User: One tyrosine on a target helix meets three residues of my 63-residue minibinder. The target is a mannosyl-glycoprotein endo-beta-N-acetylglucosamidase-like domain-containing protein.

Target sequence: MGPGLLYNHAAKTAVNGIDRSTEGTNVSARLCNNISAVTFVSKYKAVCQPIADQLDLPVENLLGLAAQESQYGTGRIARELNNYFSMHAPAPLQIGAEAPLGNASIKVAKFDSFQKSAQSFASSFGTAVRGQRDPMAFAQALVRSGYNTGNAKTGGRDGFARYLADIIIAVRGRMAC

Starting binder: MVDLDDPEEFAREFRRFFRRVLREYFEIDVGVSPDDTDRAFSGFSPGSQIGLLDSFIDEARNQ

This is the structural model for those sequences.
């Protein structure tokens, strides 16, 4: 599945909760046991839905990206700056910008709300991802758009695409919790 | 308790933090090998990498 350590390995079936080889098992019960992740999905689905509809995307593509980029809303930048989509300043709809802790060479955008950070993402990357409904196609479109400028020589771009595709599938399951 | 000015301690403790994030939020277990952990980290977007480091520093300063 993902490059490097994100592959869907048989020894990881129960631990990872996203193993297609266990179809017919209680996979959605395992997904629902992660209360923090379920809480995030429940909290932000309604906000993401109209934005996802405008982009002709399943809502889980947008929610999954937010989950990955904000560690399901637990990251400091998400909690304190309302930036759930890793938007660097300058970004559409920002109300400010701050240097992240430990890296003064860049600024991240600050927003009034989760919704504003999602709208900012849509403004900057919406055309690139419009209609990319399949999770891997969505992730690869983001890579092509420059959203992930990771190092191709170390496989970081392939890793991103596989991570994001996997988390979108997990979020789809968590929407049913 | 983390000496953020000691590069070896910083790297070791950040990898520990990141493995916890992987396990708790992404349901991924990686080995404790620095190579395995760094490879997993390279699969996160630059923005996520910045956010993870930011969160680690914030947590370490508040312990």
């Amino acid at each position: 599945m993902g490059p490097g350590l994100l592959y869907n390995h048989a020894a990881k079936t129960a631990v990872n909760g996203i193993d297609r080889s266990t179809e017919g098992t209680n996979v959605s019960a395992r997904l629902c046991n992660n209360i923090s992740a379920v809480t995030f999905v429940s909290k932000y689905k309604a906000v993401c839905q109209p934005i996802a509809d405008q982009l002709d995307l399943p809502v889980e593509n947008l929610l999954g990206l937010a989950a990955q980029e904000s560690q399901y809303g637990t990251g400091r930048i998400a909690r304190e700056l309302n930036n759930y989509f890793s938007m660097h300043a300058p970004a559409p709809l920002q109300i400010g910008a701050e240097a992240p802790l430990g890296n003064a060479s860049i600024k991240v955008a600050k927003f009034d709300s989760f919704q504003k950070s999602a709208q900012s993402f849509a403004s900057s990357f919406g055309t690139a991802v419009r209609g990319q409904r399949d999770p891997m196609a969505f992730a690869q479109a983001l890579v092509r758009s420059g959203y992930n400028t990771g190092n191709a020589k170390t496989g970081g771009r392939d890793g991103f695409a596989r991570y994001l595709a996997d988390i979108i599938i997990a979020v789809r399951g968590r929407m049913a919790c | 308790m983390v000496d953020l000015d000691d590069p070896e301690e910083f790297a070791r403790e950040f990898r520990r933090f990141f493995r916890r994030v992987l396990r708790e939020y992404f349901e991924i277990d990686v080995g404790v090998s620095p190579d395995d952990t760094d490879r997993a980290f390279s699969g996160f977007s630059p923005g996520s990498q910045i956010g993870l480091l930011d969160s680690f520093i914030d947590e370490a300063r508040n312990q």

What surrounds that tyrosine?

Model: Target Y163 touches binder I28 and F44 and hydrogen-bonds to the backbone of binder A40. The binder's first helix also reaches target Q68, Q71 and Y72, while its third meets target E69, R76 and L101. Every structure and binding outcome here comes from computation, not experiment.

User: The start is our running best. Binder F26, in helix 1, touches target Q68, Q71 and I167, and binder S48, in helix 3, hydrogen-bonds to target E69. Can the F26R/S48P mutant out-bind it?

Model: No, it is predicted to fall far short. No reliable pose emerges. Burying a charge and removing a backbone NH with proline are both plausible costs, but the swaps cannot be separated.

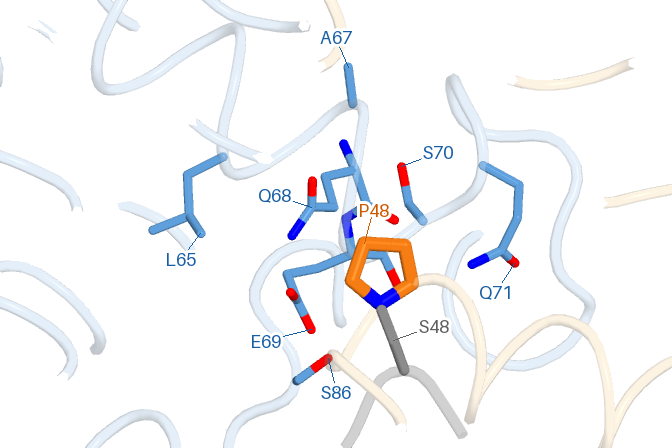
S48P laid onto the earlier pose near target Q68, E69 and Q71, with the old side chain gray, the new one orange and target residues blue. Throughout, dashed lines are the polar contacts of just the one model drawn; the text counts only contacts that most of the models share.

User: Binder loop residue F44 rests against target Y163. Is it correct that F44L outperforms the running best?

Model: No, it is predicted to underperform. Leucine still touches the tyrosine, but probably offers less than a broad aromatic face.

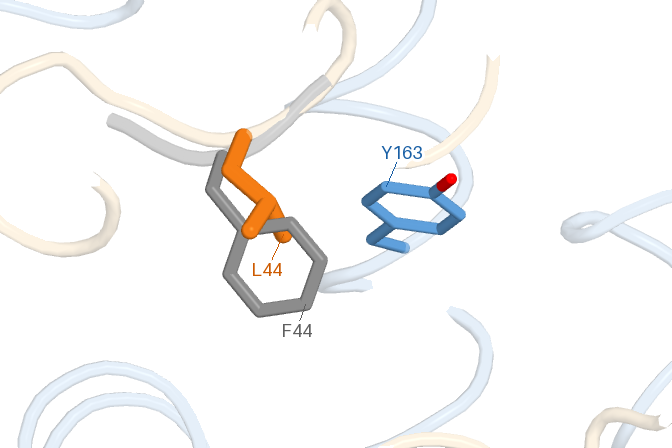
F44L beside target Y163.

User: In binder helix 1, E27 forms a salt bridge with target R174, while V30 has no consistent partner. Characterise the effect of E27P/V30D.

Model: Unfavourable: predicted binding suffers. The binder shifts, proline touches target L31 in place of the salt bridge, and aspartate finds no partner. Proline may distort the helix, though either swap could contribute.

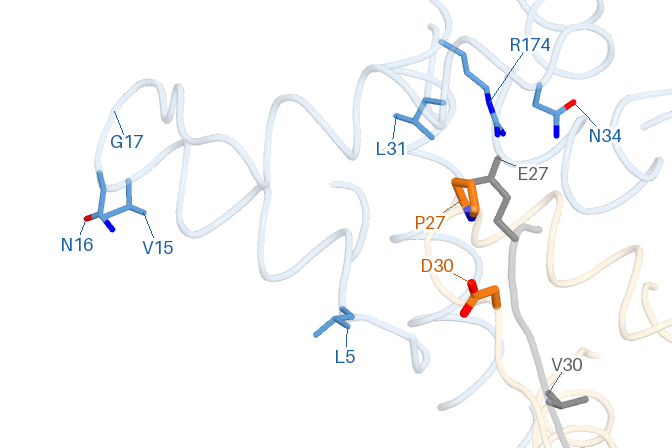
E27P/V30D with target L31, N34 and R174.

User: Binder I28, in helix 1, leans on target Y163. Could I28R give a tighter hold?

Model: Yes, a tighter hold is predicted, and this mutant becomes the running best. Arginine lies against target R30 in a shifted pose. Binder Y25, F26 and D29 gain contacts with target S36, Y72 and A170 respectively, while binder E27 loses its salt bridge. Since two arginines share a charge, the benefit probably comes from reseating the helix.

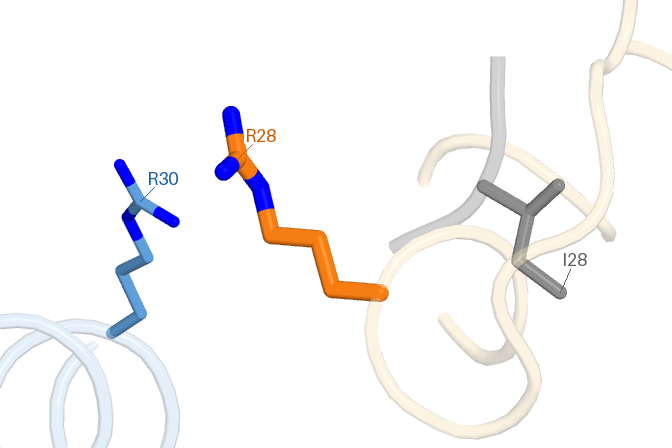
I28R near target R30, with the old binder laid onto the new pose.

User: Binder F26 now sits among target Q68, Q71, Y72 and I167, while binder Q49, in helix 3, has no lasting contact. Evaluate F26L/Q49R: better, worse or equivalent?

Model: A far worse binder, by prediction. The pose moves, leucine loses both glutamine contacts, and arginine only grazes target G150. The missing ring is a likely cause, although it is not tested alone.

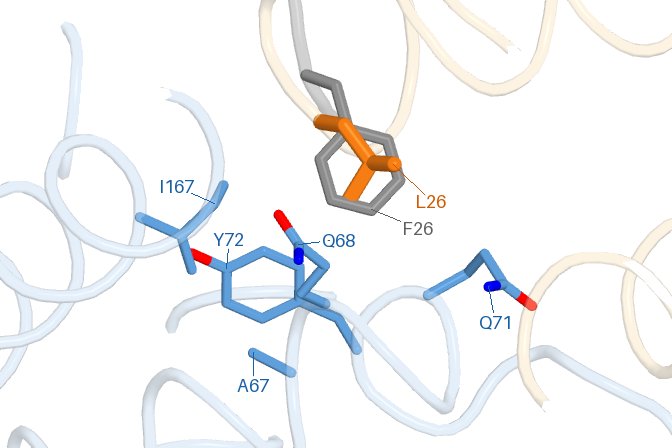
F26L among target Q68, Q71, Y72 and I167.

User: Binder loop residue V32 touches target Y163. Is V32H likely to reinforce the interaction?

Model: No, it is expected to undermine it. Histidine makes no stable contact, the pose shifts, and binder D29 loses target A170 and R174. A compact nonpolar side chain seems to fit better here.

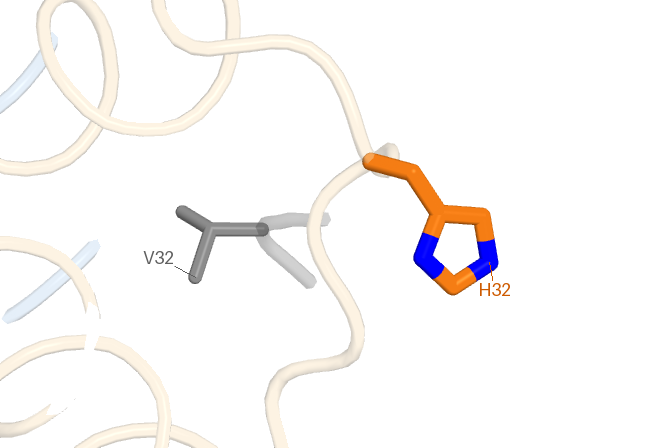
V32H, with the old binder laid onto the new pose.

User: Binder F44 still meets target Y163. With I28R in place, can the F44L mutant out-bind the running best?

Model: No, it again falls short in the prediction. Leucine keeps the contact in both backgrounds, which suggests that the size or aromatic character of the ring matters.

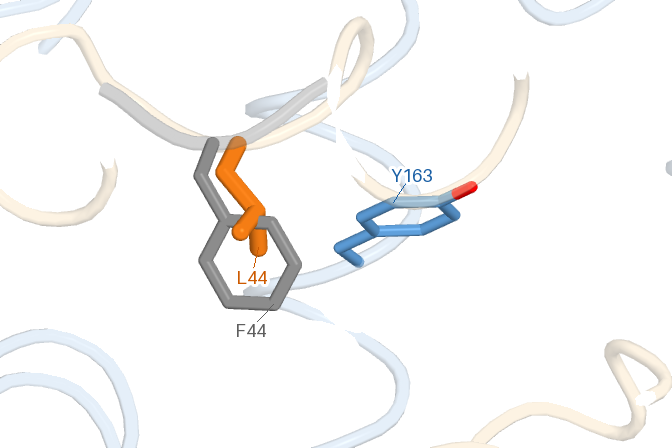
F44L next to target Y163.

User: In binder helix 3, Q49 lacks a regular partner and L52 touches target Q71. Is it correct that Q49L/L52I outperforms the running best?

Model: No, it is predicted to underperform by a wide margin. Binder L49 stays unengaged, I52 still touches target Q71, and binder S42 even gains a backbone hydrogen bond to target G159. The contacts do not explain this loss.

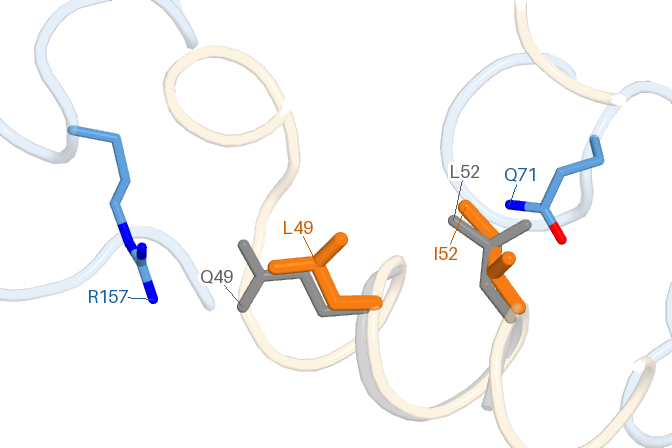
Q49L/L52I with target Q71 and R157.

User: Binder D29, in helix 1, hydrogen-bonds to target Y72, touches A170 and pairs with R174. Binder D58, in helix 3, lies against target R76, near the like-charged E80. Characterise D29Y/D58Y.

Model: Strongly unfavourable: modelled binding suffers greatly. Binder Y29 turns to target Y163, and binder Y58 touches target R76 and L101. These contacts apparently cannot replace what the aspartates supply, even with binder E27 regaining its salt bridge.

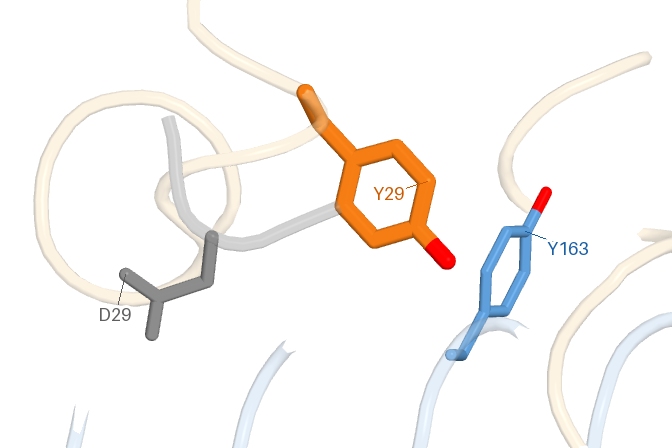
D29Y near target Y163, with the old binder laid onto the new pose.

User: Binder A40, in helix 2, hydrogen-bonds through its backbone to target Y163. Could A40I tighten the hold?

Model: No, the computed hold is looser. Isoleucine touches the tyrosine but the hydrogen bond disappears, perhaps because the extra bulk keeps the backbone away.

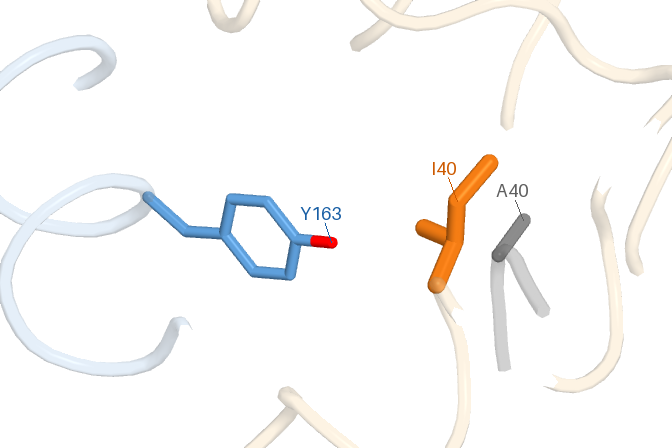
A40I beside target Y163.

User: The backbone of binder E24, in helix 1, hydrogen-bonds to target N34, and binder S48 bonds to target Q68 and E69. Evaluate E24R/S48A: better, worse or equivalent?

Model: A better predicted binder, so both swaps join I28R in the running best. Arginine keeps the backbone bond and adds a hydrogen bond to target S36. Binder Y25 also bonds to that serine and touches target A37. Alanine gives up the hydroxyl's bonds but nestles against target E69, keeping its backbone bond there. The added helix 1 contacts may explain the gain, but neither swap is isolated.

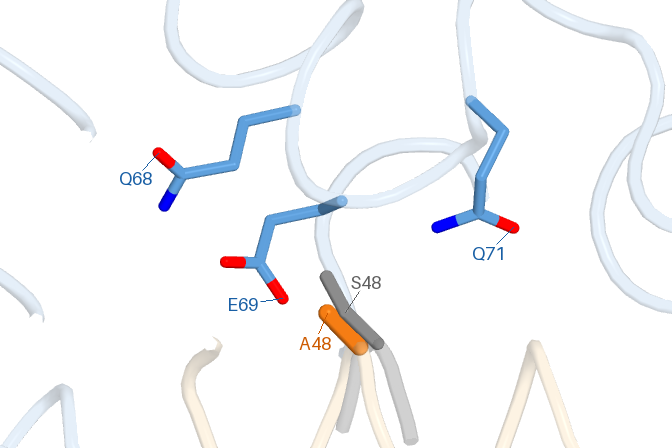
S48A with target Q68, E69 and Q71.

User: Binder D54, in helix 3, forms a salt bridge with target R76, touches I77 and L101, and hydrogen-bonds to the L101 backbone. Is D54I likely to reinforce the interaction?

Model: No, it is predicted to undermine it severely. The binder has no dependable placement, plausibly because isoleucine can supply neither the charge nor the hydrogen bond.

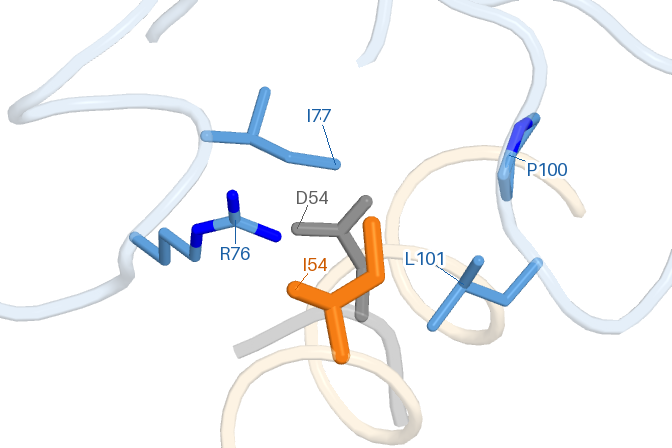
D54I with target R76, I77, P100 and L101.

User: Binder F26 retains its partners, and binder V30 now touches target Y163, D166 and I167. Can the F26I/V30D mutant out-bind the running best?

Model: No, its computed binding falls far short. In a shifted pose, isoleucine leaves the ring's partners for target Y163, and aspartate makes no lasting contact. Losing the ring could hurt, as could bringing a negative charge toward target D166.

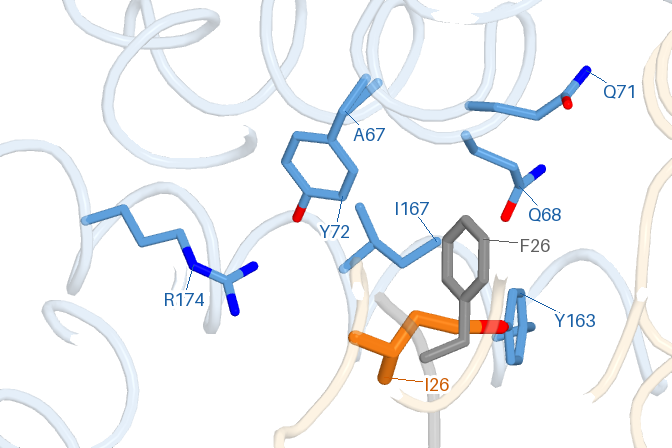
F26I with target Q68, Q71, Y72, Y163 and I167.

User: Binder G43, in helix 2, shares a backbone hydrogen bond with target F160. Binder loop residue S45 touches that phenylalanine and bonds to target E69. Is it correct that G43I/S45N outperforms the running best?

Model: No, it is expected to underperform. Isoleucine touches target G159 and Y163, and asparagine adds target Q68 and N148, but the backbone bonds from binder positions 40 and 43 vanish. Close backbone approach may be worth more than added side-chain contacts.

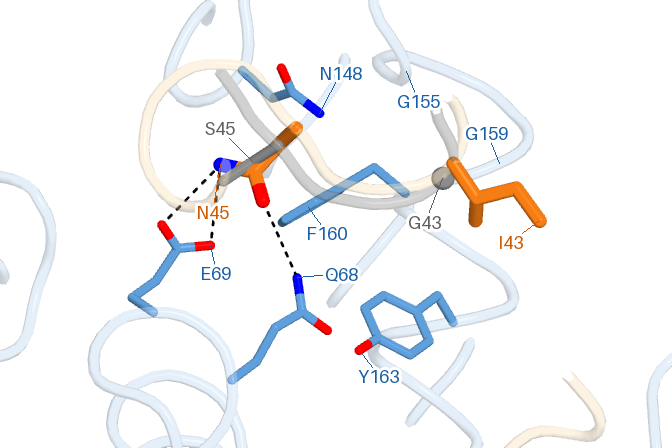
G43I/S45N with target Q68, E69, N148, G159, F160 and Y163.

User: Binder R28 lies against target R30, and binder D54 engages target R76, I77 and L101. Characterise R28I/D54E.

Model: Very unfavourable: predicted binding drops sharply. The pose shifts and isoleucine returns to target Y163. Glutamate keeps the salt bridge, but loses the bond to the target L101 backbone and approaches the like-charged target E98. Undoing an earlier gain probably contributes, and the longer acid may fit poorly.

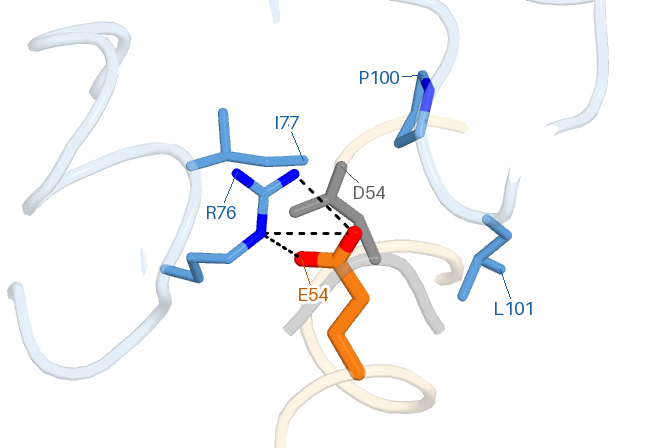
D54E with target R76, I77, P100 and L101.

User: Binder loop residue G31 has no settled contact, and binder L52 rests on target Q71. Could G31L/L52A give a tighter hold?

Model: No, a much looser hold is predicted. Leucine finds no partner and alanine only brushes the glutamine. The binder moves, and its R24 and Y25 lose their bonds to target N34 and S36 respectively. Lost packing or reduced loop flexibility could be responsible.

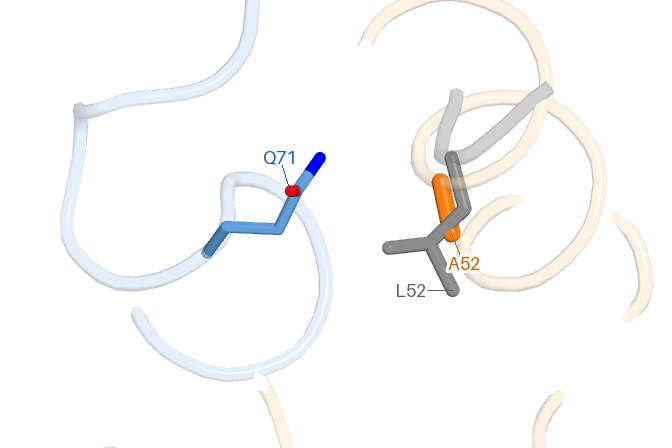
L52A beside target Q71.

User: Which design is best overall?

Model: The E24R/I28R/S48A mutant, which has a confidently modelled interface and is predicted to bind far better than the start.

Final binder: MVDLDDPEEFAREFRRFFRRVLRRYFERDVGVSPDDTDRAFSGFSPGAQIGLLDSFIDEARNQ

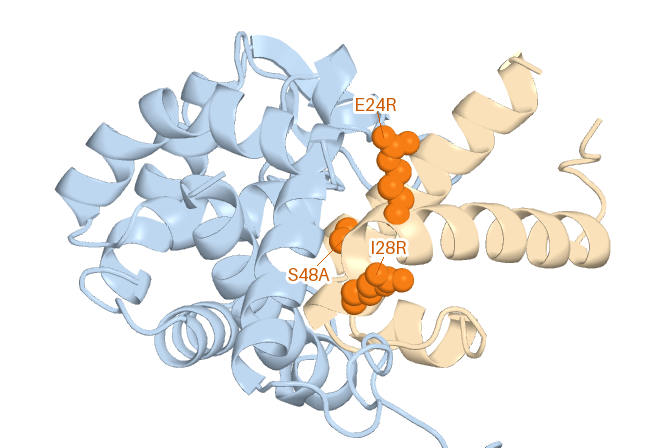
The final complex, with the target pale blue, the binder pale orange and the E24R/I28R/S48A side chains as orange spheres.

User: What does this target want from a binder?

Model: In binder helix 1, the predictions favour arginine at 28. With less certainty, because the swaps come paired, they favour R24 near target S36, aromatic F26 against target Y72 and I167, acidic D29 between target R30 and R174, and nonpolar V30.

Around target Y163, they favour a compact V32 and an aromatic F44 on the binder, with small residues at 40 and probably 43 to preserve backbone hydrogen bonds.

In binder helix 3, they favour aspartate at 54, linking target R76 and the L101 backbone. Paired swaps also point to alanine at binder position 48 and leucine at 52.

They argue against removing the binder's rings at 26 and 44, adding bulk where its backbone meets the target, or making position 54 nonpolar. Prolines at 27 and 48 also look risky, though neither is tested alone.